Designing a helical minibinder against a STAS domain

How can a binder grip a surface that offers so few side chains to hold? That was the problem posed by this site on a STAS domain-containing protein from Devosiaceae. Much of it was alanine and serine, with a few larger hydrophobic residues among scattered polar and charged ones, so a binder had to cover nonpolar patches without burying polar groups unpartnered.

The target sequence was: MTGKREHTLVITGDAGIKSAAEVATGLKDALASYNKVCVDTRTLTAADISTVQSLLAARSSAAAQGKSLLMAVPLGVPLSAVLQAAGFLAASQVHRDFWIPSSDQP

The starting minibinder, 83 residues long, was: SDELDEEDEEILEELEEIEEKSKSPEVKELAKKIRKTLKEMIKKEKELEELEGEDFEELKEIFKEGREKFLKAFAEAIEEINS

Backbone model:
């Protein structure tokens, strides 16, 4: 637990509302164990807006603990489609950077 | 209880007003997307209640937090367009 490094949390399969408890638990456990968590969504088969809500809440929780939650690029196709439909890609640059971080960001 | 709560209704009304009354085509289009997305969020949160898991209270708080961050991003995007 102490002295921990980065961790990549892979979310796979259907990450929509029926899996919300598993998604939330996975994010919570990763943030309890690691100071920097990178979320890999490349193998998702489905996502919905609840997936986005869970990730935004996890980002906020990480920040409140002095920890870091990042999205691995590229985003899984189902998640990218949800974000585009929701208007997140038209949001401010700060919010776009969370979902599509530049190569210069940690 | 099973209907929109009062806060949700007020937010949806504000978004509809922005969509109808803004003079900026970009703001109108964004407000339309945000209003549609908020309705989807509310619908998914109600579906959570139907799943009857012991974790639903914790999940409701998680989803409420996500919705607040989503709405904050919208407010910031509007400021960016208007500046």
């Amino acid at each position: 637990m102490t002295g921990k490094r980065e961790h990549t949390l892979v979310i796979t399969g259907d990450a929509g509302i029926k899996s919300a408890a598993e998604v939330a638990t996975g994010l919570k456990d990763a943030l309890a164990s690691y100071n920097k968590v990178c979320v890999d969504t490349r193998t998702l088969t489905a996502a919905d807006i609840s997936t986005v809500q869970s990730l935004l809440a996890a980002r906020s929780s990480a920040a409140a603990q002095g920890k870091s939650l990042l999205m691995a690029v590229p985003l899984g196709v189902p998640l990218s489609a949800v974000l585009q439909a929701a208007g997140f890609l038209a949001a401010s640059q700060v919010h776009r950077d969370f979902w599509i971080p530049s190569s210069d960001q940690p | 209880s099973d209907e929109l709560d009062e806060e949700d209704e007020e937010i949806l009304e504000e978004l509809e007003e922005i969509e109808e009354k803004s003079k900026s085509p970009e703001v109108k289009e964004l407000a339309k997307k945000i209003r549609k997305t908020l309705k989807e969020m509310i619908k998914k949160e109600k579906e959570l209640e139907e799943l009857e898991g012991e974790d639903f209270e914790e999940l409701k708080e998680i989803f409420k937090e996500g919705r607040e961050k989503f709405l904050k991003a919208f407010a910031e995007a509007i400021e960016e367009i208007n500046s």

Nothing here was measured; every structure and every effect on binding was computed. The binder met the target mainly through its second and third helices. Each design was made from, and compared with, the best one so far, which I will call the baseline.

1. With L51I+L59K in place, predicted binding was far weaker than for the baseline. The binder's loop residue Leu51 had rested on target Ile17 and Lys18, and its Leu59, in helix 3, on target Ala20 and Ala21. No reliable pose emerged. A charged lysine plausibly suited those alanines poorly, but either mutation could have been responsible, and both were dropped.

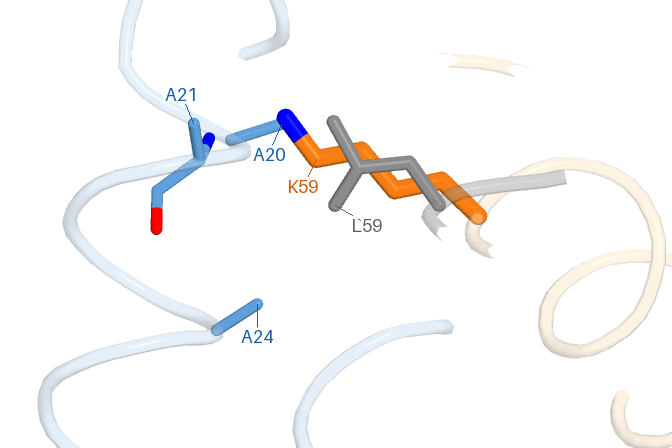
L59K, laid onto the baseline pose near target Ala20, Ala21 and Ala24, with the old side chain gray, the new one orange and target residues blue. Throughout, dashed lines are the polar contacts of just the one model drawn; the text counts only contacts that most of the models share.

2. M41Y+F63Y appeared to impair predicted binding severely, and was discarded. Binder Met41, in helix 2, had touched target Ile49 and Gln53, while binder Phe63, in helix 3, lay against target Ile17, Ala20, Ser50 and Gln53. The mutant could not be placed with confidence. Perhaps this central region had no room for another ring or for added hydroxyls.

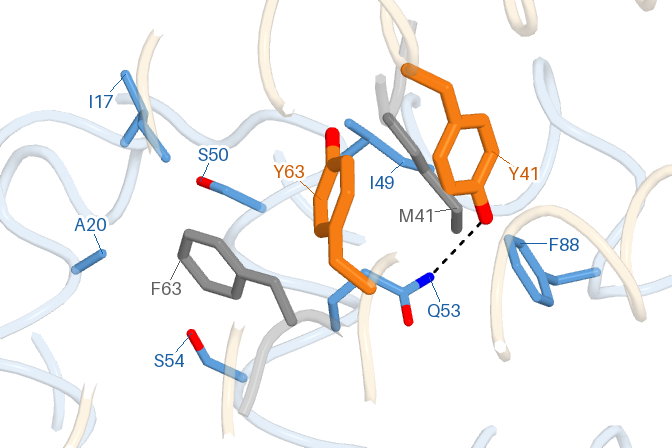
M41Y+F63Y, with target residues including Ile17, Ile49, Ser50 and Gln53.

3. Introducing K44V gave a decline in predicted binding, so the lysine stayed. From helix 2, binder Lys44 had reached target Ile17 and Ile49 and formed a salt bridge with Asp48. Valine kept only the Ile49 contact, which suggested that a short, branched side chain could not reach enough of this patch.

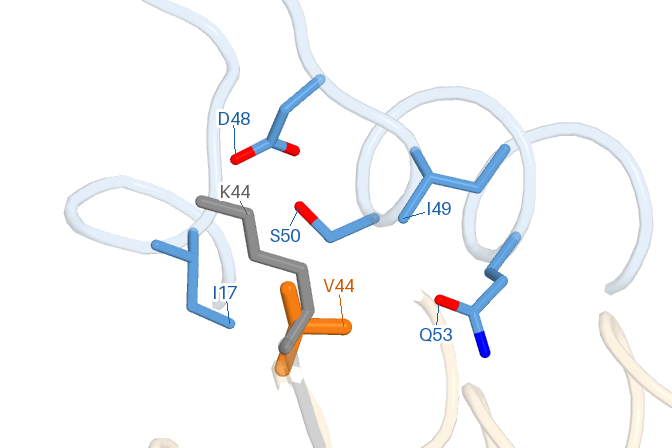
K44V, with target residues including Ile17, Asp48 and Ile49.

4. The computed effect of T37F on binding was strongly negative, and the baseline stood. Binder Thr37, in helix 2, had nestled against target Ile49 and Ala86. With phenylalanine there was no dependable pose. Those nonpolar neighbours might have welcomed a ring chemically, so the likelier trouble was its size.

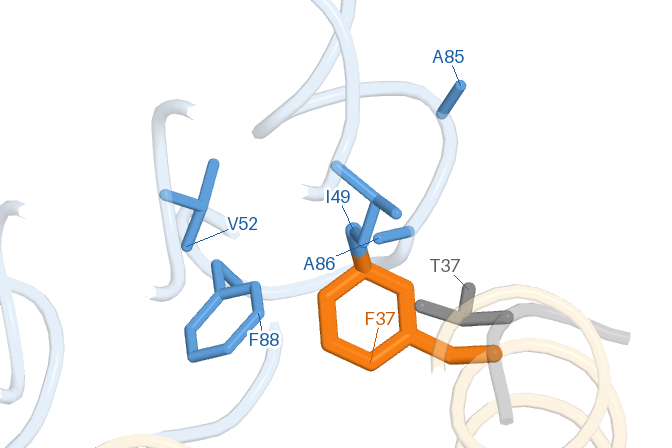
T37F, with target Ile49, Val52, Ala85, Ala86 and Phe88.

5. Once T37S was in the sequence, predicted affinity was higher, and this design became the baseline. Serine, lacking threonine's methyl group, only grazed target Ile49 and Ala86. Meanwhile binder Lys33 gained contact with target Ala86, and binder Lys44 lost contact with target Ile49. A smaller residue may have let helix 2 settle more comfortably, although the contacts alone did not explain the gain.

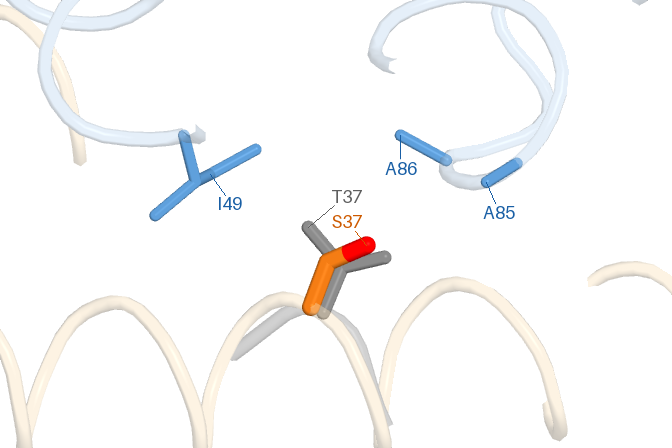
T37S, with target Ile49, Ala85 and Ala86.

6. With I62E+E76D in place, modelled binding was much weaker than for the baseline, and neither helix 3 mutation was kept. Binder Ile62 had brushed target Ala24, Gln53, Ser54 and Ala57, and glutamate brushed all but Ser54. Binder position 76 traded a glancing touch on target His95 for contact with Val94, and binder Glu80 left target Ser92. A carboxylate shielded from water among alanines could have been costly, though this pair could not establish that.

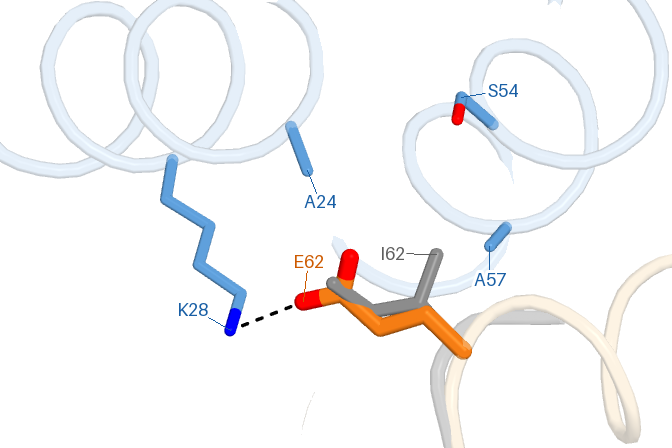
I62E, with target Ala24, Lys28, Ser54 and Ala57.

7. D55F+E80Q appeared to weaken predicted binding greatly, and was set aside. At opposite ends of helix 3, binder Asp55 had touched target Ala21, and binder Glu80 target Ser92. Both mutations removed a negative charge, and one added a bulky ring. Without a trustworthy pose, the cause remained open.

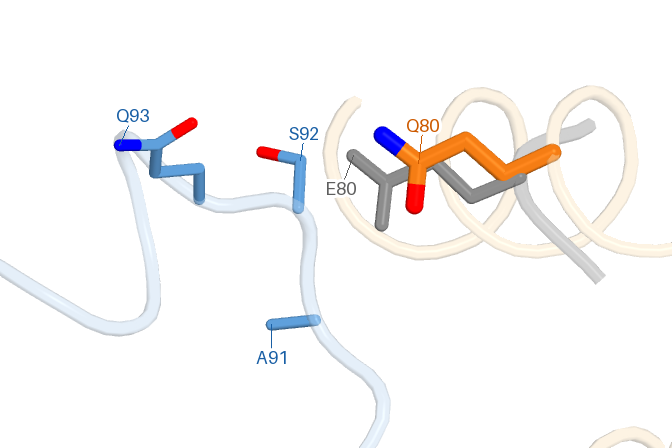
E80Q, laid onto the baseline pose near target Ala91, Ser92 and Gln93.

8. Introducing K69M produced no real shift in predicted binding, and lysine was retained. At this helix 3 position, both side chains lay against target Leu56 and Ser60, suggesting that the long, flexible chain mattered more than its charged tip. Contacts elsewhere came and went: binder Ile62 gained target Ala24, for instance, while binder Phe63 lost target Ile17.

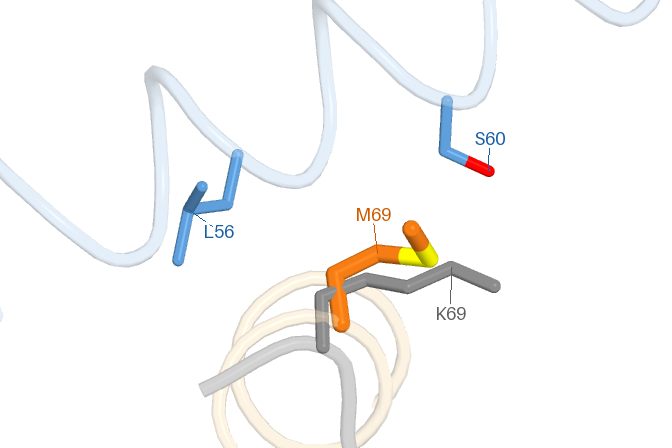
K69M, with target Leu56 and Ser60.

9. The predicted effect of E80K on binding was negative, so glutamate stayed. Near the end of helix 3, the lysine still touched target Ser92. Binder Ala77 and Ile81 joined it there, and binder Glu76 reached target Val94. Those added contacts did not account for a decline; the charge reversal may have been the cost.

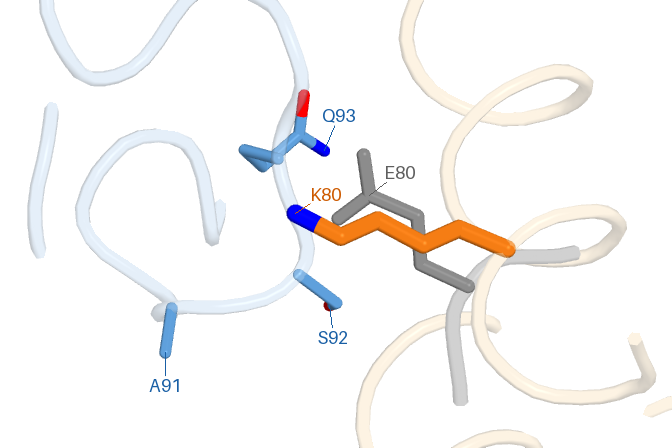
E80K, with target Ala91, Ser92 and Gln93.

10. Once E45F+A77V was in the sequence, expected affinity was far lower, and the pair was dropped. Binder Glu45, in helix 2, had hydrogen-bonded to target Gln53, and binder Ala77, in helix 3, had skimmed target Ala91 and Ser92. No convincing pose remained. Added bulk at either position might have prevented a close approach.

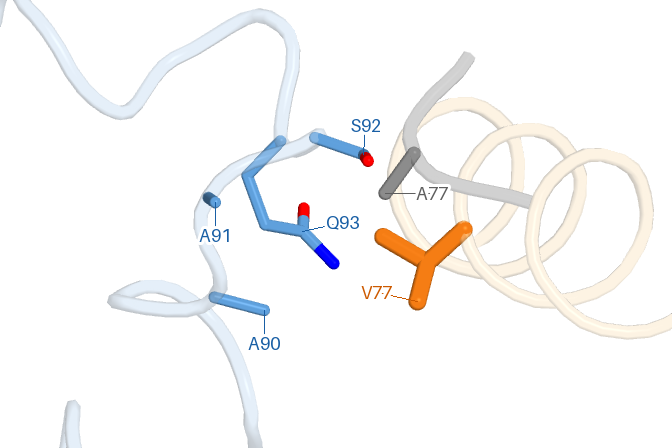
A77V, with target Ala90, Ala91, Ser92 and Gln93.

11. With D55Y+F63D in place, computed binding was far weaker than for the baseline, which was retained. Binder Asp55 had touched target Ala21, and binder Phe63 had covered the target patch around Ile17, Ala20 and Ser50. The new pose was uncertain. Burying aspartate there was a plausible penalty, but so was an aromatic residue at binder position 55, as in design 7.

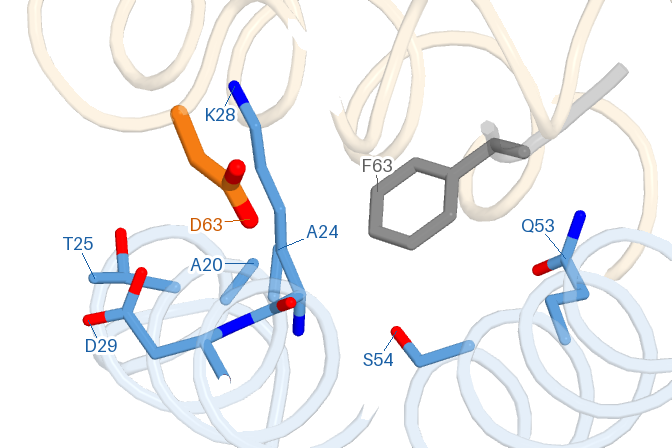
F63D, laid onto the baseline pose, with target residues including Ala20, Ala24, Gln53 and Ser54.

12. K44N+F63L appeared to improve predicted binding, and both mutations entered the baseline. Binder Asn44 gave up the salt bridge to target Asp48 but, unlike the earlier valine, still touched Ile17. Binder Leu63 released target Ile17 and Ala20 while keeping Ser50, Gln53 and a backbone hydrogen bond to Gln53. Elsewhere, binder Ser37 closed onto target Ile49, although binder Glu45 lost its hydrogen bond and binder Glu40 approached the like-charged target Asp48. The salt bridge was evidently dispensable here, but neither mutation could be credited alone.

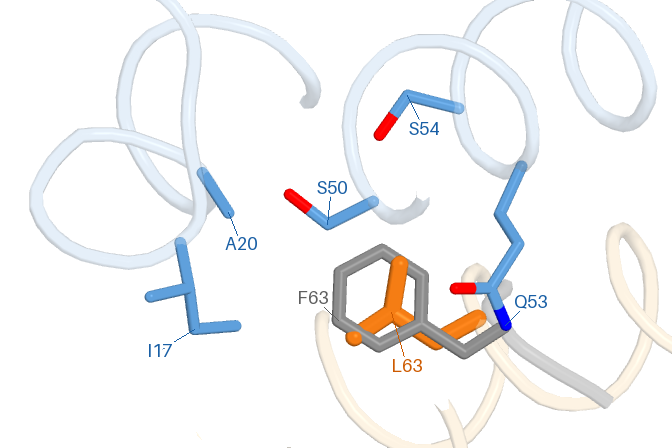
F63L, with target Ile17, Ala20, Ser50, Gln53 and Ser54.

13. Introducing L59S+R67I brought a steep decline in predicted binding, and the pair was discarded. In helix 3, binder Leu59 had covered target Ala20 and Ala21, whereas binder Arg67 had scarcely reached target Gln53. Neither replacement held a lasting contact, and binder Phe70 lost target Ile49 and Ala86. Together with design 1, this hinted that the alanine pair needed a nonpolar partner, though neither design isolated position 59.

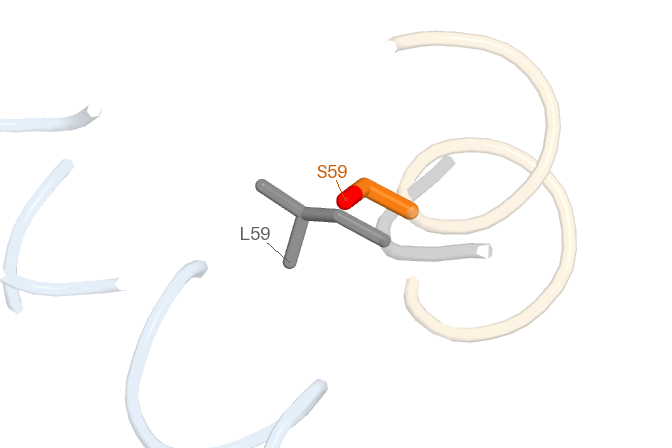
L59S, with the old binder laid onto the new pose and no target residue near enough to draw.

14. The modelled effect of M41I+L59V on binding was roughly neutral, leaving the baseline unchanged. Binder Ile41 preserved methionine's contacts with target Ile49 and Gln53, and binder Val59 preserved leucine's with target Ala20 and Ala21. Both positions seemed to tolerate a different shape when the side chain stayed aliphatic.

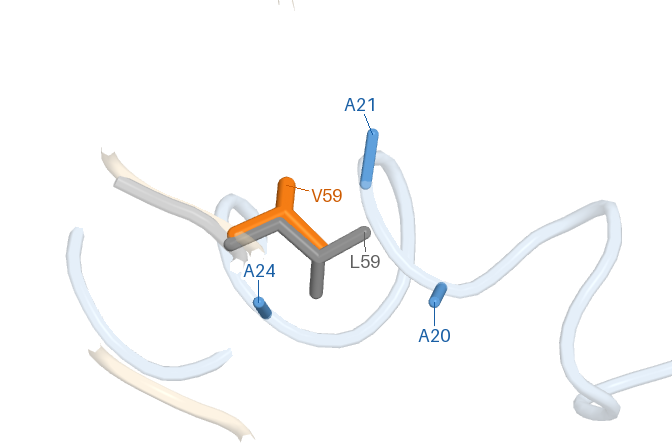
L59V, with target Ala20, Ala21 and Ala24.

15. Once E65F was in the sequence, predicted affinity was essentially unchanged, and the mutation was not kept. Binder Glu65, in helix 3, had rested on target Ala57 and hydrogen-bonded to Ser60. Phenylalanine lay against both, so nonpolar contact may have repaid the lost bond. Farther along, binder Ile81 replaced Glu80 against target Ser92.

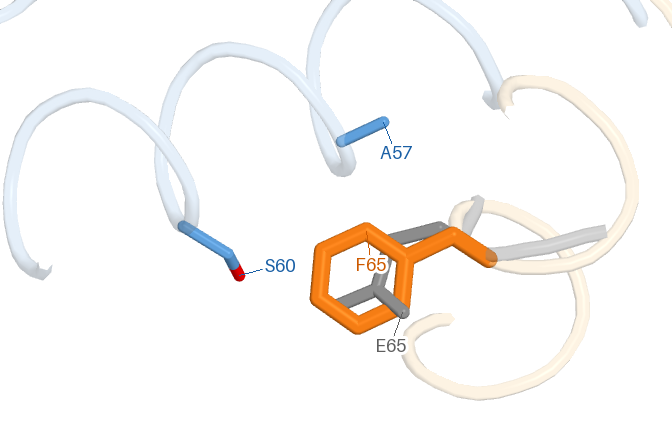
E65F, with target Ala57 and Ser60.

16. With F70Y+F74M in place, predicted binding was stronger than for the baseline, and both helix 3 mutations were carried forward. Binder Phe70 had touched target Ile49, Leu56, Ala86 and Phe88. Tyrosine kept Ala86 and Phe88 and added a hydrogen bond to the Ala86 backbone. Binder Phe74 had made no consistent contact, whereas methionine reached target Gly87 and Phe88, and binder Leu30 now met target Ala90. Even an alanine offers polar backbone atoms, and a flexible methionine can fit close against glycine, so either mutation or both could have helped.

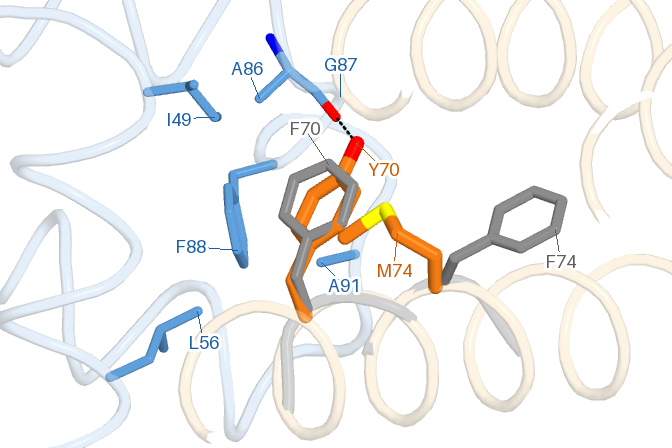
F70Y+F74M, with target residues including Ala86, Gly87 and Phe88.

17. I18V+E45V appeared to have no appreciable effect on predicted binding, and was not adopted. Binder positions 18, in helix 1, and 45, in helix 2, made no persistent target contact before or after, which probably explained their tolerance. Binder Lys33 gained a hydrogen bond to the backbone of target Gln84, without evident benefit.

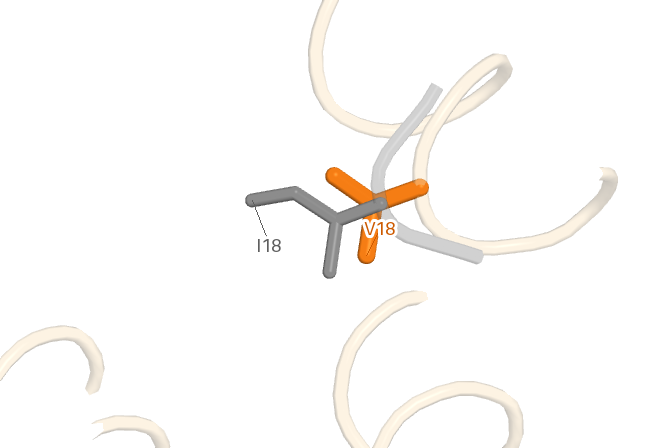
I18V, with no target residue near enough to draw.

18. Introducing E76D gave little or no shift in predicted binding, and the baseline stood. Binder Glu76, in helix 3, had hydrogen-bonded to target His95, while the shorter aspartate made no stable contact, so that bond seemed to contribute little. This pointed to I62E as the likelier problem in design 6, although the baseline had since changed.

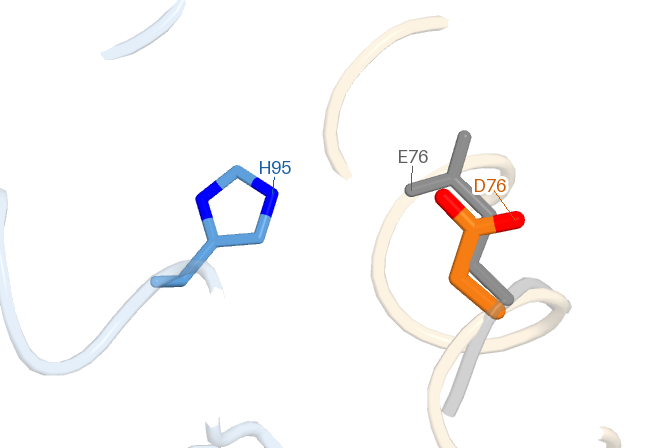
E76D, with target His95.

The best overall was design 16, which carried T37S+K44N+F63L+F70Y+F74M and was predicted, with a confidently modelled interface, to bind far better than the starting minibinder.

Its sequence was: SDELDEEDEEILEELEEIEEKSKSPEVKELAKKIRKSLKEMIKNEKELEELEGEDFEELKEILKEGREKYLKAMAEAIEEINS

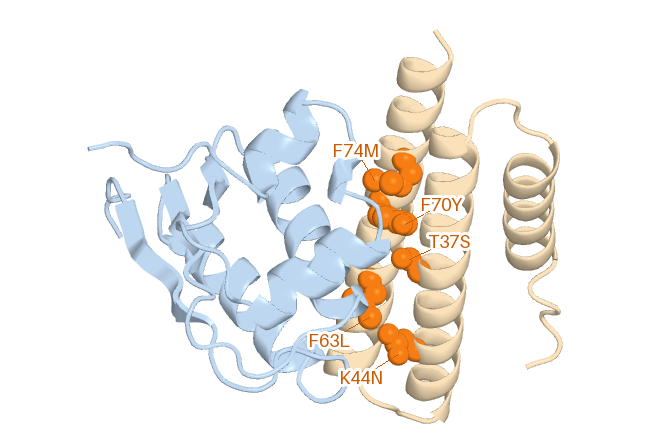
The whole final complex, with the target pale blue, the binder pale orange and side chains that differ from the start as orange spheres.

So what did this target want from a binder? Along helix 2, the predictions favored a small serine at position 37 and methionine or isoleucine at 41, both against target Ile49, with asparagine at 44 and leucine at 48 touching target Ile17. Along helix 3, they favored leucine or valine at 59 over target Ala20 and Ala21, isoleucine at 62 beside target Ala24, and leucine at 63 against target Ser50 and Gln53. Binder Tyr70 and Met74 supplied a hydrogen bond to the backbone and nonpolar cover across target Ala86 to Phe88. Those two were supported only as a pair, as were binder Asn44 and Leu63.

Binder positions 65, 69 and 76 were more forgiving. The predictions argued against a large ring at binder position 37, valine at 44 and lysine at 80. Less certainly, because the evidence came from paired mutations, they also argued against polar or charged side chains at 59, 62 and 63, and aromatic ones at 41 and 55. Above all, they favored nonpolar side chains sized to fit, with charge kept off the target's alanine patches.